Student: The target is a DNA-binding MarR family transcriptional regulator from Barrientosiimonas.

Target sequence: MPAPLPSDQELMSRLRRVMHALRHHSMAALEPYDLTPHQARAFLTISRACDDGAPMRLKDLADVLRIAPRSATEVTDALESGDLVRREPSPTDRRAMVLRVTDKGAKVAREVRAAQADQPLLATLSETDRRRLGEILGRLSTRAEATEKP

Starting minibinder: SFRELIRELRFYLARLRRALRRARRNSSESSRRALASAFRRFERAYFEARRRARRLRRAGESSEELEDLEDFLEDVEDVYFEVEMMLYIFD

Backbone model:
């Protein structure tokens, strides 16, 4: 006997439960590095910009994270205190400071990315189910982007 | 003490919930900034309490007070996650 189709409310509840489990694992993965999710988001944003050859100023970080300039300074100070990030003069404008990762920061960024990519819950999916889920989520993501405000 | 720690967390949680209600009623950059500020304060205290609880559990602590703290941290995890998602995942 086939199961009845889940309602929108049941689908939302399932999505919320799965998302909570994934986020819980991501939080736990940061514990060895003494990073909060906020600090990790900022740190990995800085790291990605460095990898792309376009290191950020504090203003750029604040804009990307959509936080106040003071909040960007605070999180950067925390990352600098942990020797993950440092401020350096811009190579194209010595009056401007850009954010770069330290050697320790580069190692930590690789380890955090690897730890967060390791999602045991997603690893339970068969290849077929993973592909199907990816296709479904891709379609929903595309539709959601199309319906956002201009 | 554990009681003071839980009292501090309840203080920040109340402010977080108030900011969340305002942001839900009126989705504006101002209300988002207020929510983010309240969240950052709560997050700092929440993770400090989590570290303290983990350290004590690892050291073999088994008091009723530690259990109360762990229960409280578990109870508020949903609100933490809800606000994190609103600010940083679904923004």
């Amino acid at each position: 006997m086939p199961a009845p189709l889940p309602s929108d409310q049941e689908l939302m509840s399932r999505l919320r439960r799965v998302m909570h489990a994934l986020r819980h694992h991501s939080m736990a993965a940061l514990e060895p590095y003494d990073l909060t999710p906020h600090q990790a988001r900022a740190f990995l944003t800085i790291s990605r910009a460095c990898d792309d050859g376009a290191p950020m100023r504090l203003k750029d970080l604040a804009d990307v994270l959509r936080i106040a300039p003071r909040s960007a300074t605070e999180v950067t100070d925390a990352l600098e205190s942990g020797d993950l990030v440092r401020r350096e003069p811009s190579p194209t404008d010595r009056r401007a400071m850009v954010l770069r990762v330290t050697d320790k920061g580069a190692k930590v960024a690789r380890e955090v990315r690897a730890a967060q990519a390791d999602q045991p819950l997603l690893a339970t999916l068969s290849e077929t189910d993973r592909r199907r889920l990816g296709e479904i989520l891709g379609r929903l993501s595309t539709r959601a982007e199309a319906t956002e405000k201009p | 003490s554990f009681r003071e720690l839980i009292r501090e967390l309840r203080f920040y949680l109340a402010r977080l919930r108030r900011a969340l209600r305002r942001a839900r009623r009126n989705s504006s950059e101002s209300s988002r900034r207020a929510l983010a500020s309240a969240f950052r304060r709560f997050e700092r205290a929440y993770f400090e309490a989590r570290r303290r609880a983990r350290r004590l559990r690892r050291a073999g602590e088994s008091s009723e007070e530690l259990e109360d703290l762990e229960d409280f941290l578990e109870d508020v995890e949903d609100v933490y996650f809800e606000v994190e998602m609103m600010l940083y995942i679904f923004d």

Tutor: All structures and binding effects here are computed predictions, with no experimental measurement behind them.

Student: How would you describe the impact of mutating the binder's glutamate 84 to arginine?

Tutor: Negative, the predictions say. Glu84, on helix 3, forms a salt bridge with the target's Arg23. Arginine would bring like charges together, which may be why the variant has no reliable bound position. The starting design remains the running best.

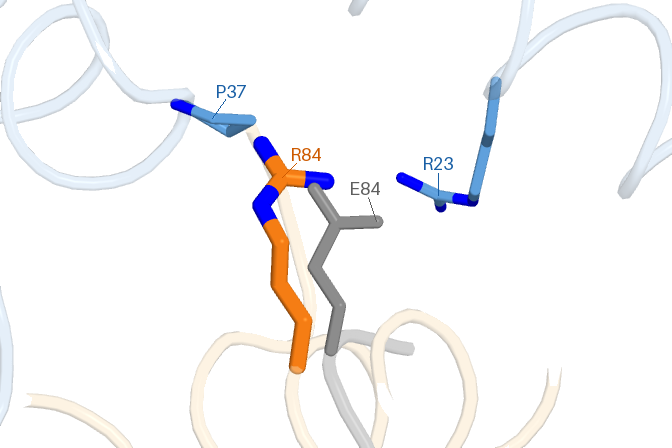
Glutamate 84 to arginine beside target Arg23 and Pro37, with the old side chain gray, the new one orange and target residues blue. Dashes in these pictures mark polar contacts in a single prediction; only those that persist from model to model count as bonds in the text.

Student: Would a variant with glutamate 84 to glutamine and tyrosine 88 to glutamine outcompete the running best?

Tutor: No, it is predicted to lose, so both mutations are dropped. Glutamine lacks the charge that pairs with target Arg23 and the ring that Tyr88 rests against target Arg41. Either loss could matter, but the variant's placement is too uncertain to give new contacts.

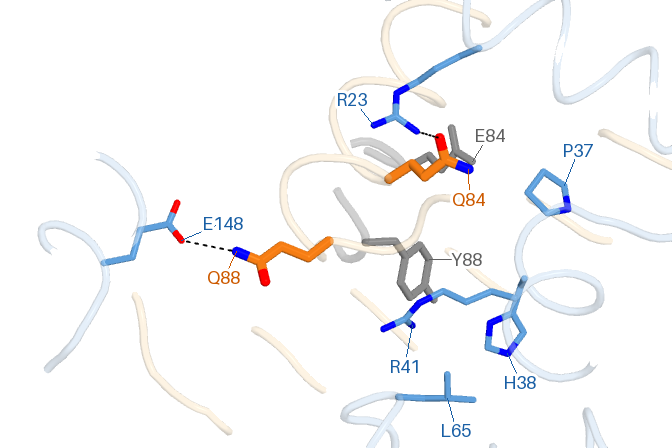
Glutamate 84 and tyrosine 88 to glutamine, with target Arg23, His38, Arg41 and Leu65.

Student: Would you expect arginine 40 to valine to destabilise the complex?

Tutor: No, the modelled complex is greatly stabilised. On helix 2, Arg40's hydrogen bond to target Ser71 gives way to valine sitting against target His38. Binder Arg33 and Ala36 gain contact with target Arg66, although some contacts elsewhere disappear. A compact, nonpolar side chain seems to suit this spot better than a long, charged one. Val40 is carried forward.

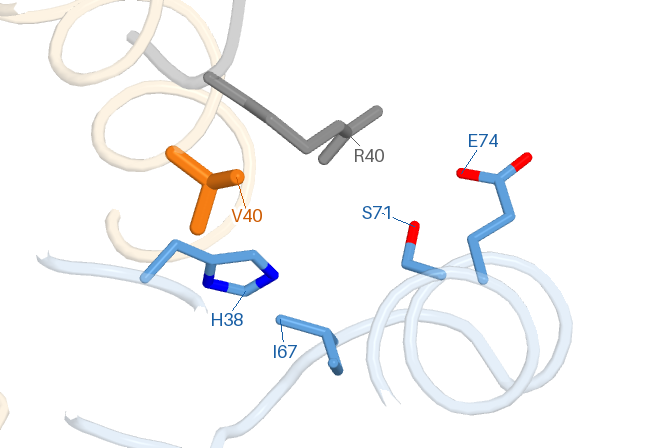
Arginine 40 to valine, with target His38, Ile67, Ser71 and Glu74.

Student: Evaluate serine 37 to asparagine, glutamate 43 to aspartate and glutamate 67 to alanine: better binder, worse binder, or equivalent?

Tutor: A better binder, as predicted by the modelling, and all three are kept. Ser37 has no lasting partner, whereas Asn37 reaches far enough to hydrogen-bond to target Ser71 and the Ala68 backbone. The shorter acid at 43 leaves target Pro37 and Arg41 to hydrogen-bond with Thr36 and lie against His38. Binder position 67 makes no steady contact either way. No single mutation can take the credit.

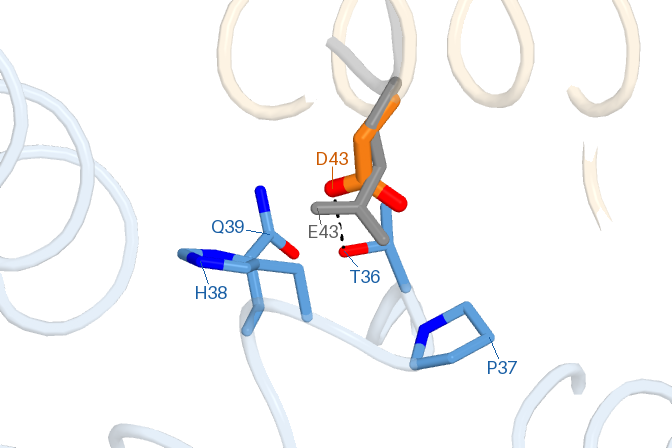
Glutamate 43 to aspartate near target Thr36, Pro37 and His38, with the old binder overlaid on the new pose.

Student: What impact does glutamate 84 to tyrosine have on binding?

Tutor: A strongly negative one in the prediction, so it is set aside. The ring meets target Pro37, but the salt bridge to Arg23 goes, and binder Phe81 loses target His20 and His24. Leaving Arg23 without its acidic partner is a plausible cost.

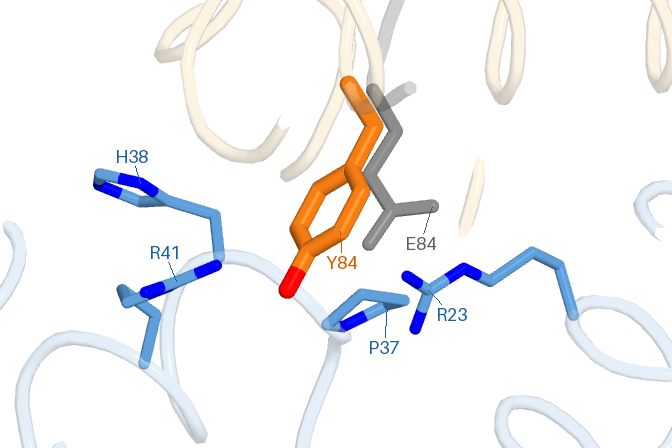
Glutamate 84 to tyrosine, with target Arg23, Pro37, His38 and Arg41.

Student: Would the arginine 15 to glutamate variant outcompete the running best?

Tutor: Plausibly not; their predicted binding is evenly matched. Neither residue at this helix 1 position keeps contact with the target, which probably explains why reversing the charge matters so little. Arg15 stays.

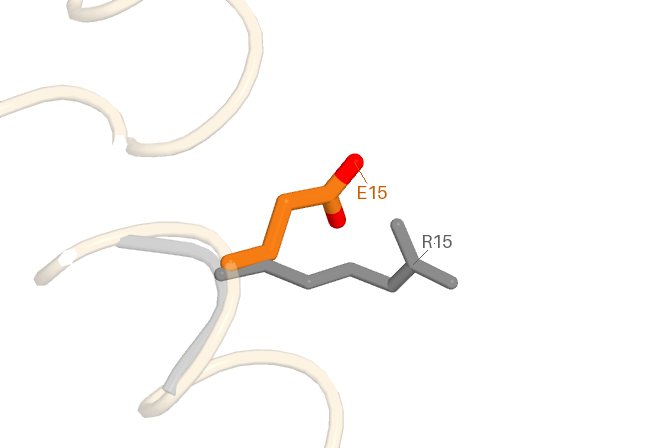
Arginine 15 to glutamate, with no target residue near enough to draw.

Student: Would arginine 33 to glutamate, glutamate 77 to histidine and isoleucine 89 to valine destabilise the complex?

Tutor: Yes, severe destabilisation is predicted, and none is kept. Arg33 lies against target Arg66 and hydrogen-bonds to the Ile67 backbone, Glu77 hydrogen-bonds to target His24, and Ile89 touches target Met19 and Arg23. All three replacements merely graze the target, so the blame cannot be assigned to one.

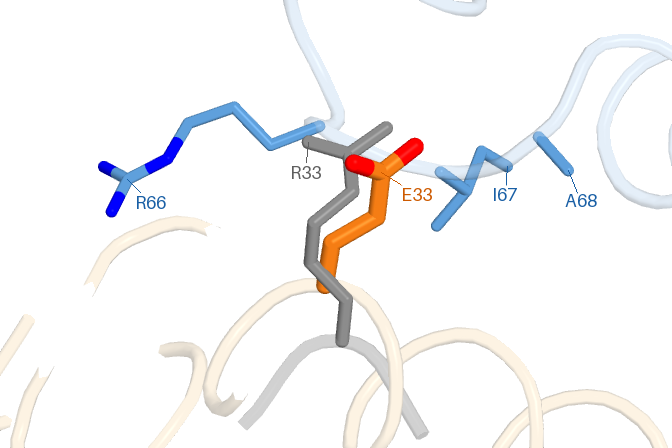
Arginine 33 to glutamate, with target Arg66, Ile67 and Ala68.

Student: Is aspartate 43 to phenylalanine better, worse or equivalent?

Tutor: Much worse in predicted binding, with no dependable bound arrangement. Phenylalanine cannot reproduce aspartate's hydrogen bond to target Thr36, and its ring may be too bulky beside His38. Asp43 stays.

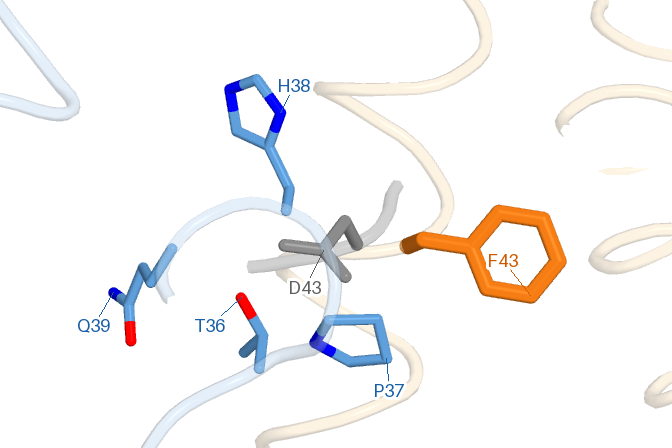
Aspartate 43 to phenylalanine, with target Thr36, Pro37, His38 and Gln39.

Student: How would you describe the impact of glutamate 84 to tyrosine together with methionine 85 to glutamate?

Tutor: Positive, according to the predictions, and this becomes the running best. Where Met85 rests against target Met19 and Arg23, Glu85 takes over the salt bridge to Arg23. Tyr84 meets target Pro37 and hydrogen-bonds to target Arg41. Tyrosine alone fares far worse on the same background, so Glu85 makes the difference here, probably by supplying the missing acid.

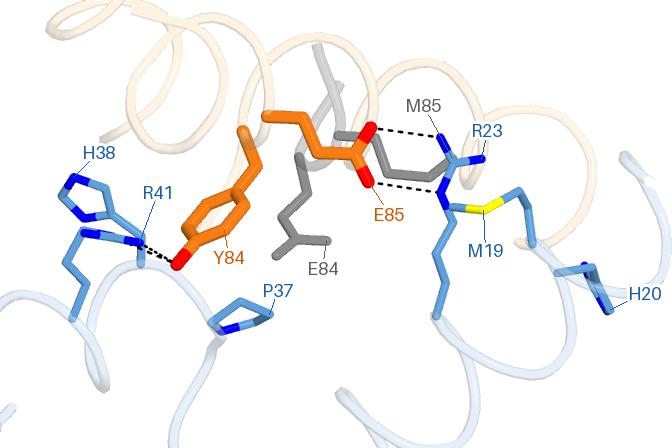
Glutamate 84 to tyrosine and methionine 85 to glutamate, with target Met19, Arg23, Pro37 and Arg41.

Student: Would arginine 51 to valine, glutamate 77 to phenylalanine and phenylalanine 81 to tryptophan together beat the running best?

Tutor: Probably not; the prediction is a tie, so none is adopted. Phe77 trades a hydrogen bond to target His24 for broader contact with His20, Arg23, His24 and Met27. Trp81 adds target Ser26 and Pro37, while Val51 gives up a faint touch on target Asp34. Binder Phe47 loses target Met27 and Pro37, so gains and losses may cancel.

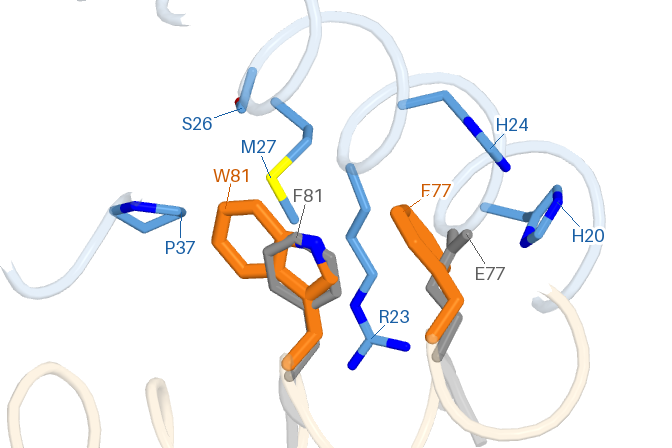
Phenylalanine 81 to tryptophan and glutamate 77 to phenylalanine, with target Arg23, His24, Met27 and Pro37.

Student: Would you expect arginine 44 to leucine with glutamate 77 to phenylalanine to destabilise the complex?

Tutor: No, computed stability stays about the same, and the running best stands. Position 44 only brushes the target around Glu74 with either residue. Phe77 again exchanges its hydrogen bond for wider contact, while the binder's own Glu74 picks up a bond to target His24, perhaps compensating.

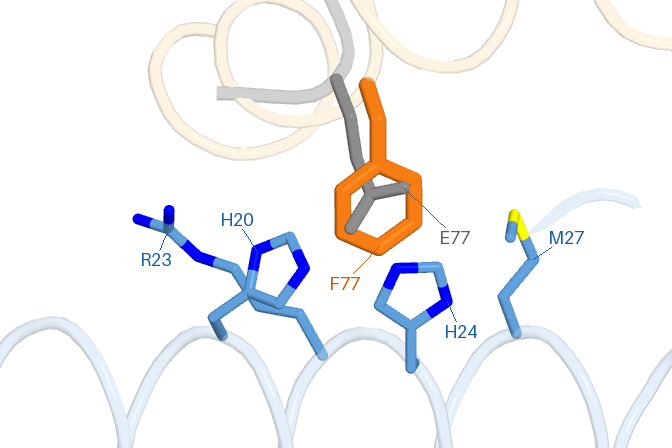
Glutamate 77 to phenylalanine, with target His20, Arg23, His24 and Met27.

Student: Evaluate aspartate 43 to asparagine with glutamate 77 to arginine: better, worse or equivalent?

Tutor: A far worse binder in the prediction, so the pair is discarded. The two acids hydrogen-bond to target Thr36 and His24 respectively, and the variant cannot be placed with any certainty. Added positive charge may suit this arginine-rich surface poorly, but this step does not separate the mutations.

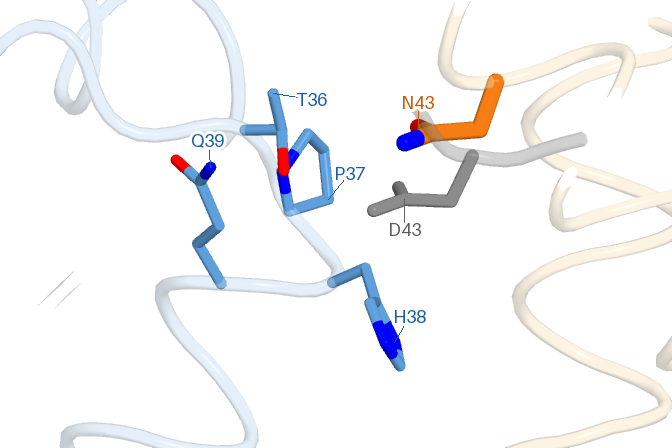
Aspartate 43 to asparagine, with target Thr36, Pro37, His38 and Gln39.

Student: What is the impact of phenylalanine 47 to glycine with phenylalanine 81 to tryptophan?

Tutor: Positive for predicted binding, and both are carried forward. Phe47 touches target Met27, Thr36 and Pro37, whereas glycine hardly reaches Thr36. Trp81 keeps contact with target Arg23 and Met27, adds Ser26 and Pro37, and hydrogen-bonds to the Arg23 backbone. The earlier step containing both Trp81 and Phe47 is a tie, so removing one ring may make room for the other, though neither mutation is tried alone.

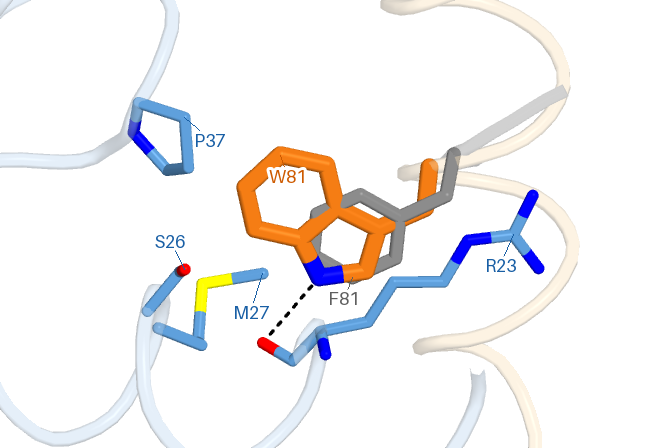
Phenylalanine 81 to tryptophan, with target Arg23, Ser26, Met27 and Pro37.

Student: Would a variant with arginine 25 to alanine, asparagine 37 to aspartate and arginine 44 to leucine outcompete the running best?

Tutor: Plausibly not; they are modelled as about equal, and nothing changes hands. Position 25, on helix 1, has no regular partner before or after. Asp37 preserves the hydrogen bonds to target Ala68 and Ser71, and Leu44 touches target Glu74 as arginine does. The replacements appear to do the same jobs.

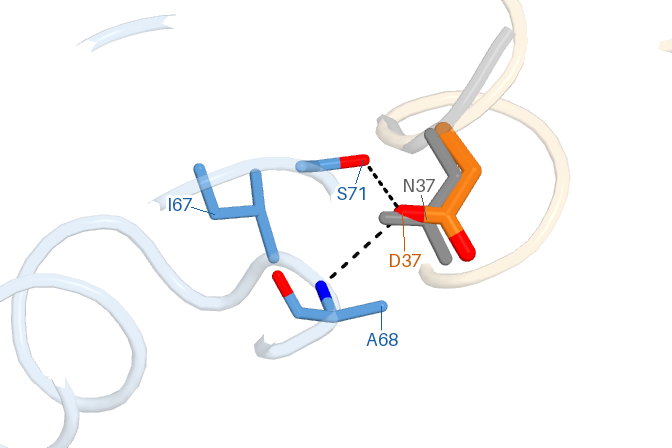
Asparagine 37 to aspartate, with target Ile67, Ala68 and Ser71.

Student: Would asparagine 37 to isoleucine and tyrosine 88 to phenylalanine destabilise the complex?

Tutor: No, expected stability is about unchanged, and the running best stays. Ile37 loses the hydrogen bonds to target Ala68 and Ser71. Phe88 loses those to target His38 and the Leu65 backbone, but its ring remains against target His38 and Arg41. The contacts do not really explain why those losses cost so little.

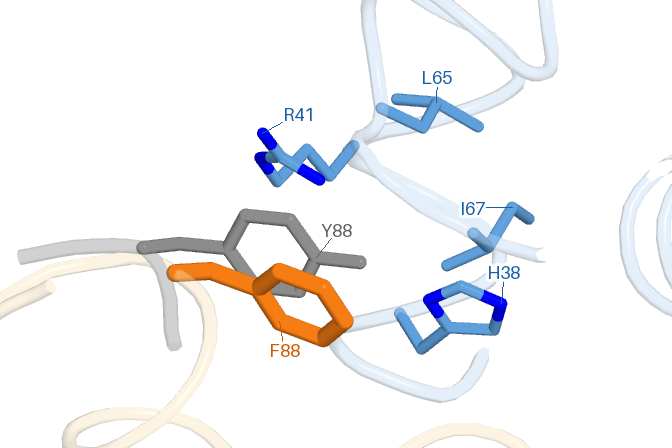
Tyrosine 88 to phenylalanine, with target His38, Arg41, Leu65 and Ile67.

Student: Evaluate arginine 55 to methionine with tyrosine 80 to aspartate: better, worse or equivalent?

Tutor: Far worse, by prediction, so neither is kept. Tyr80 lies across target Met27 and Pro37 and hydrogen-bonds to the His38 backbone, while aspartate only skims Thr36 and Pro37. Position 55 has no sustained contact either way, making the lost ring the likelier cause, although that is an inference.

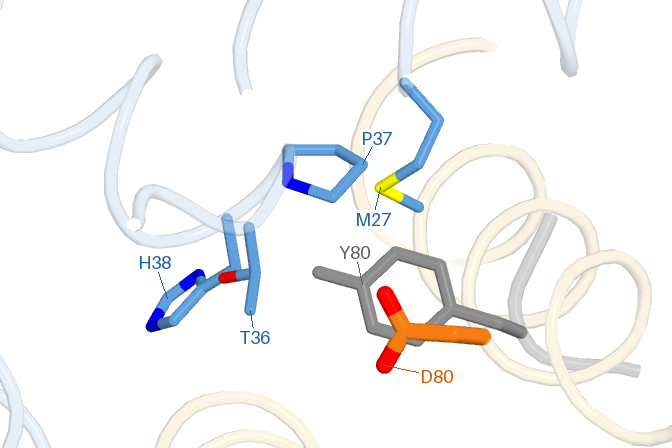
Tyrosine 80 to aspartate, with target Met27, Thr36, Pro37 and His38.

Student: Which design comes out best overall?

Tutor: The one that has acquired Asn37, Val40, Asp43, Gly47, Ala67, Trp81, Tyr84 and Glu85. It is predicted to bind far better than the start, with a confidently modelled interface.

Final sequence: SFRELIRELRFYLARLRRALRRARRNSSESSRRALANAFVRFDRAYGEARRRARRLRRAGESSEELADLEDFLEDVEDVYWEVYEMLYIFD

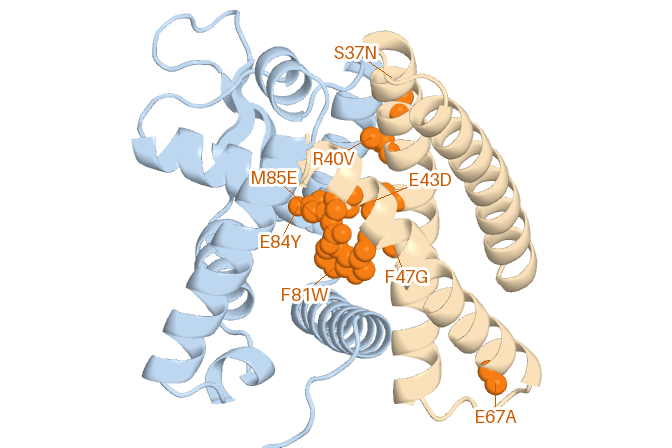
The whole final complex, with the target pale blue, the binder pale orange and side chains that differ from the start as orange spheres.

Student: So what does this target want from a binder?

Tutor: The predictions favor an interface built on helices 2 and 3. On helix 2, that means a compact nonpolar residue at 40, against target Ile67, Ser71 and Val75, and aspartate at 43, bonded to target Thr36. On helix 3, they favor aromatic rings at 80 and 81 over target Met27 and Pro37, with tryptophan at 81 accompanied by glycine at 47. Rings at 84 and 88 suit target His38 and Arg41, provided an acid, here Glu85, still pairs with target Arg23.

Binder positions 37 and 44 look tolerant in the combinations tried, as does phenylalanine at 77 or 88, although extra contacts alone do not ensure better predicted binding. The predictions argue against leaving both 84 and 85 without an acid, or putting a bulky ring at 43. With less certainty, since these come alongside other mutations, they also disfavor glutamate at 33, asparagine at 43, histidine or arginine at 77, and aspartate at 80.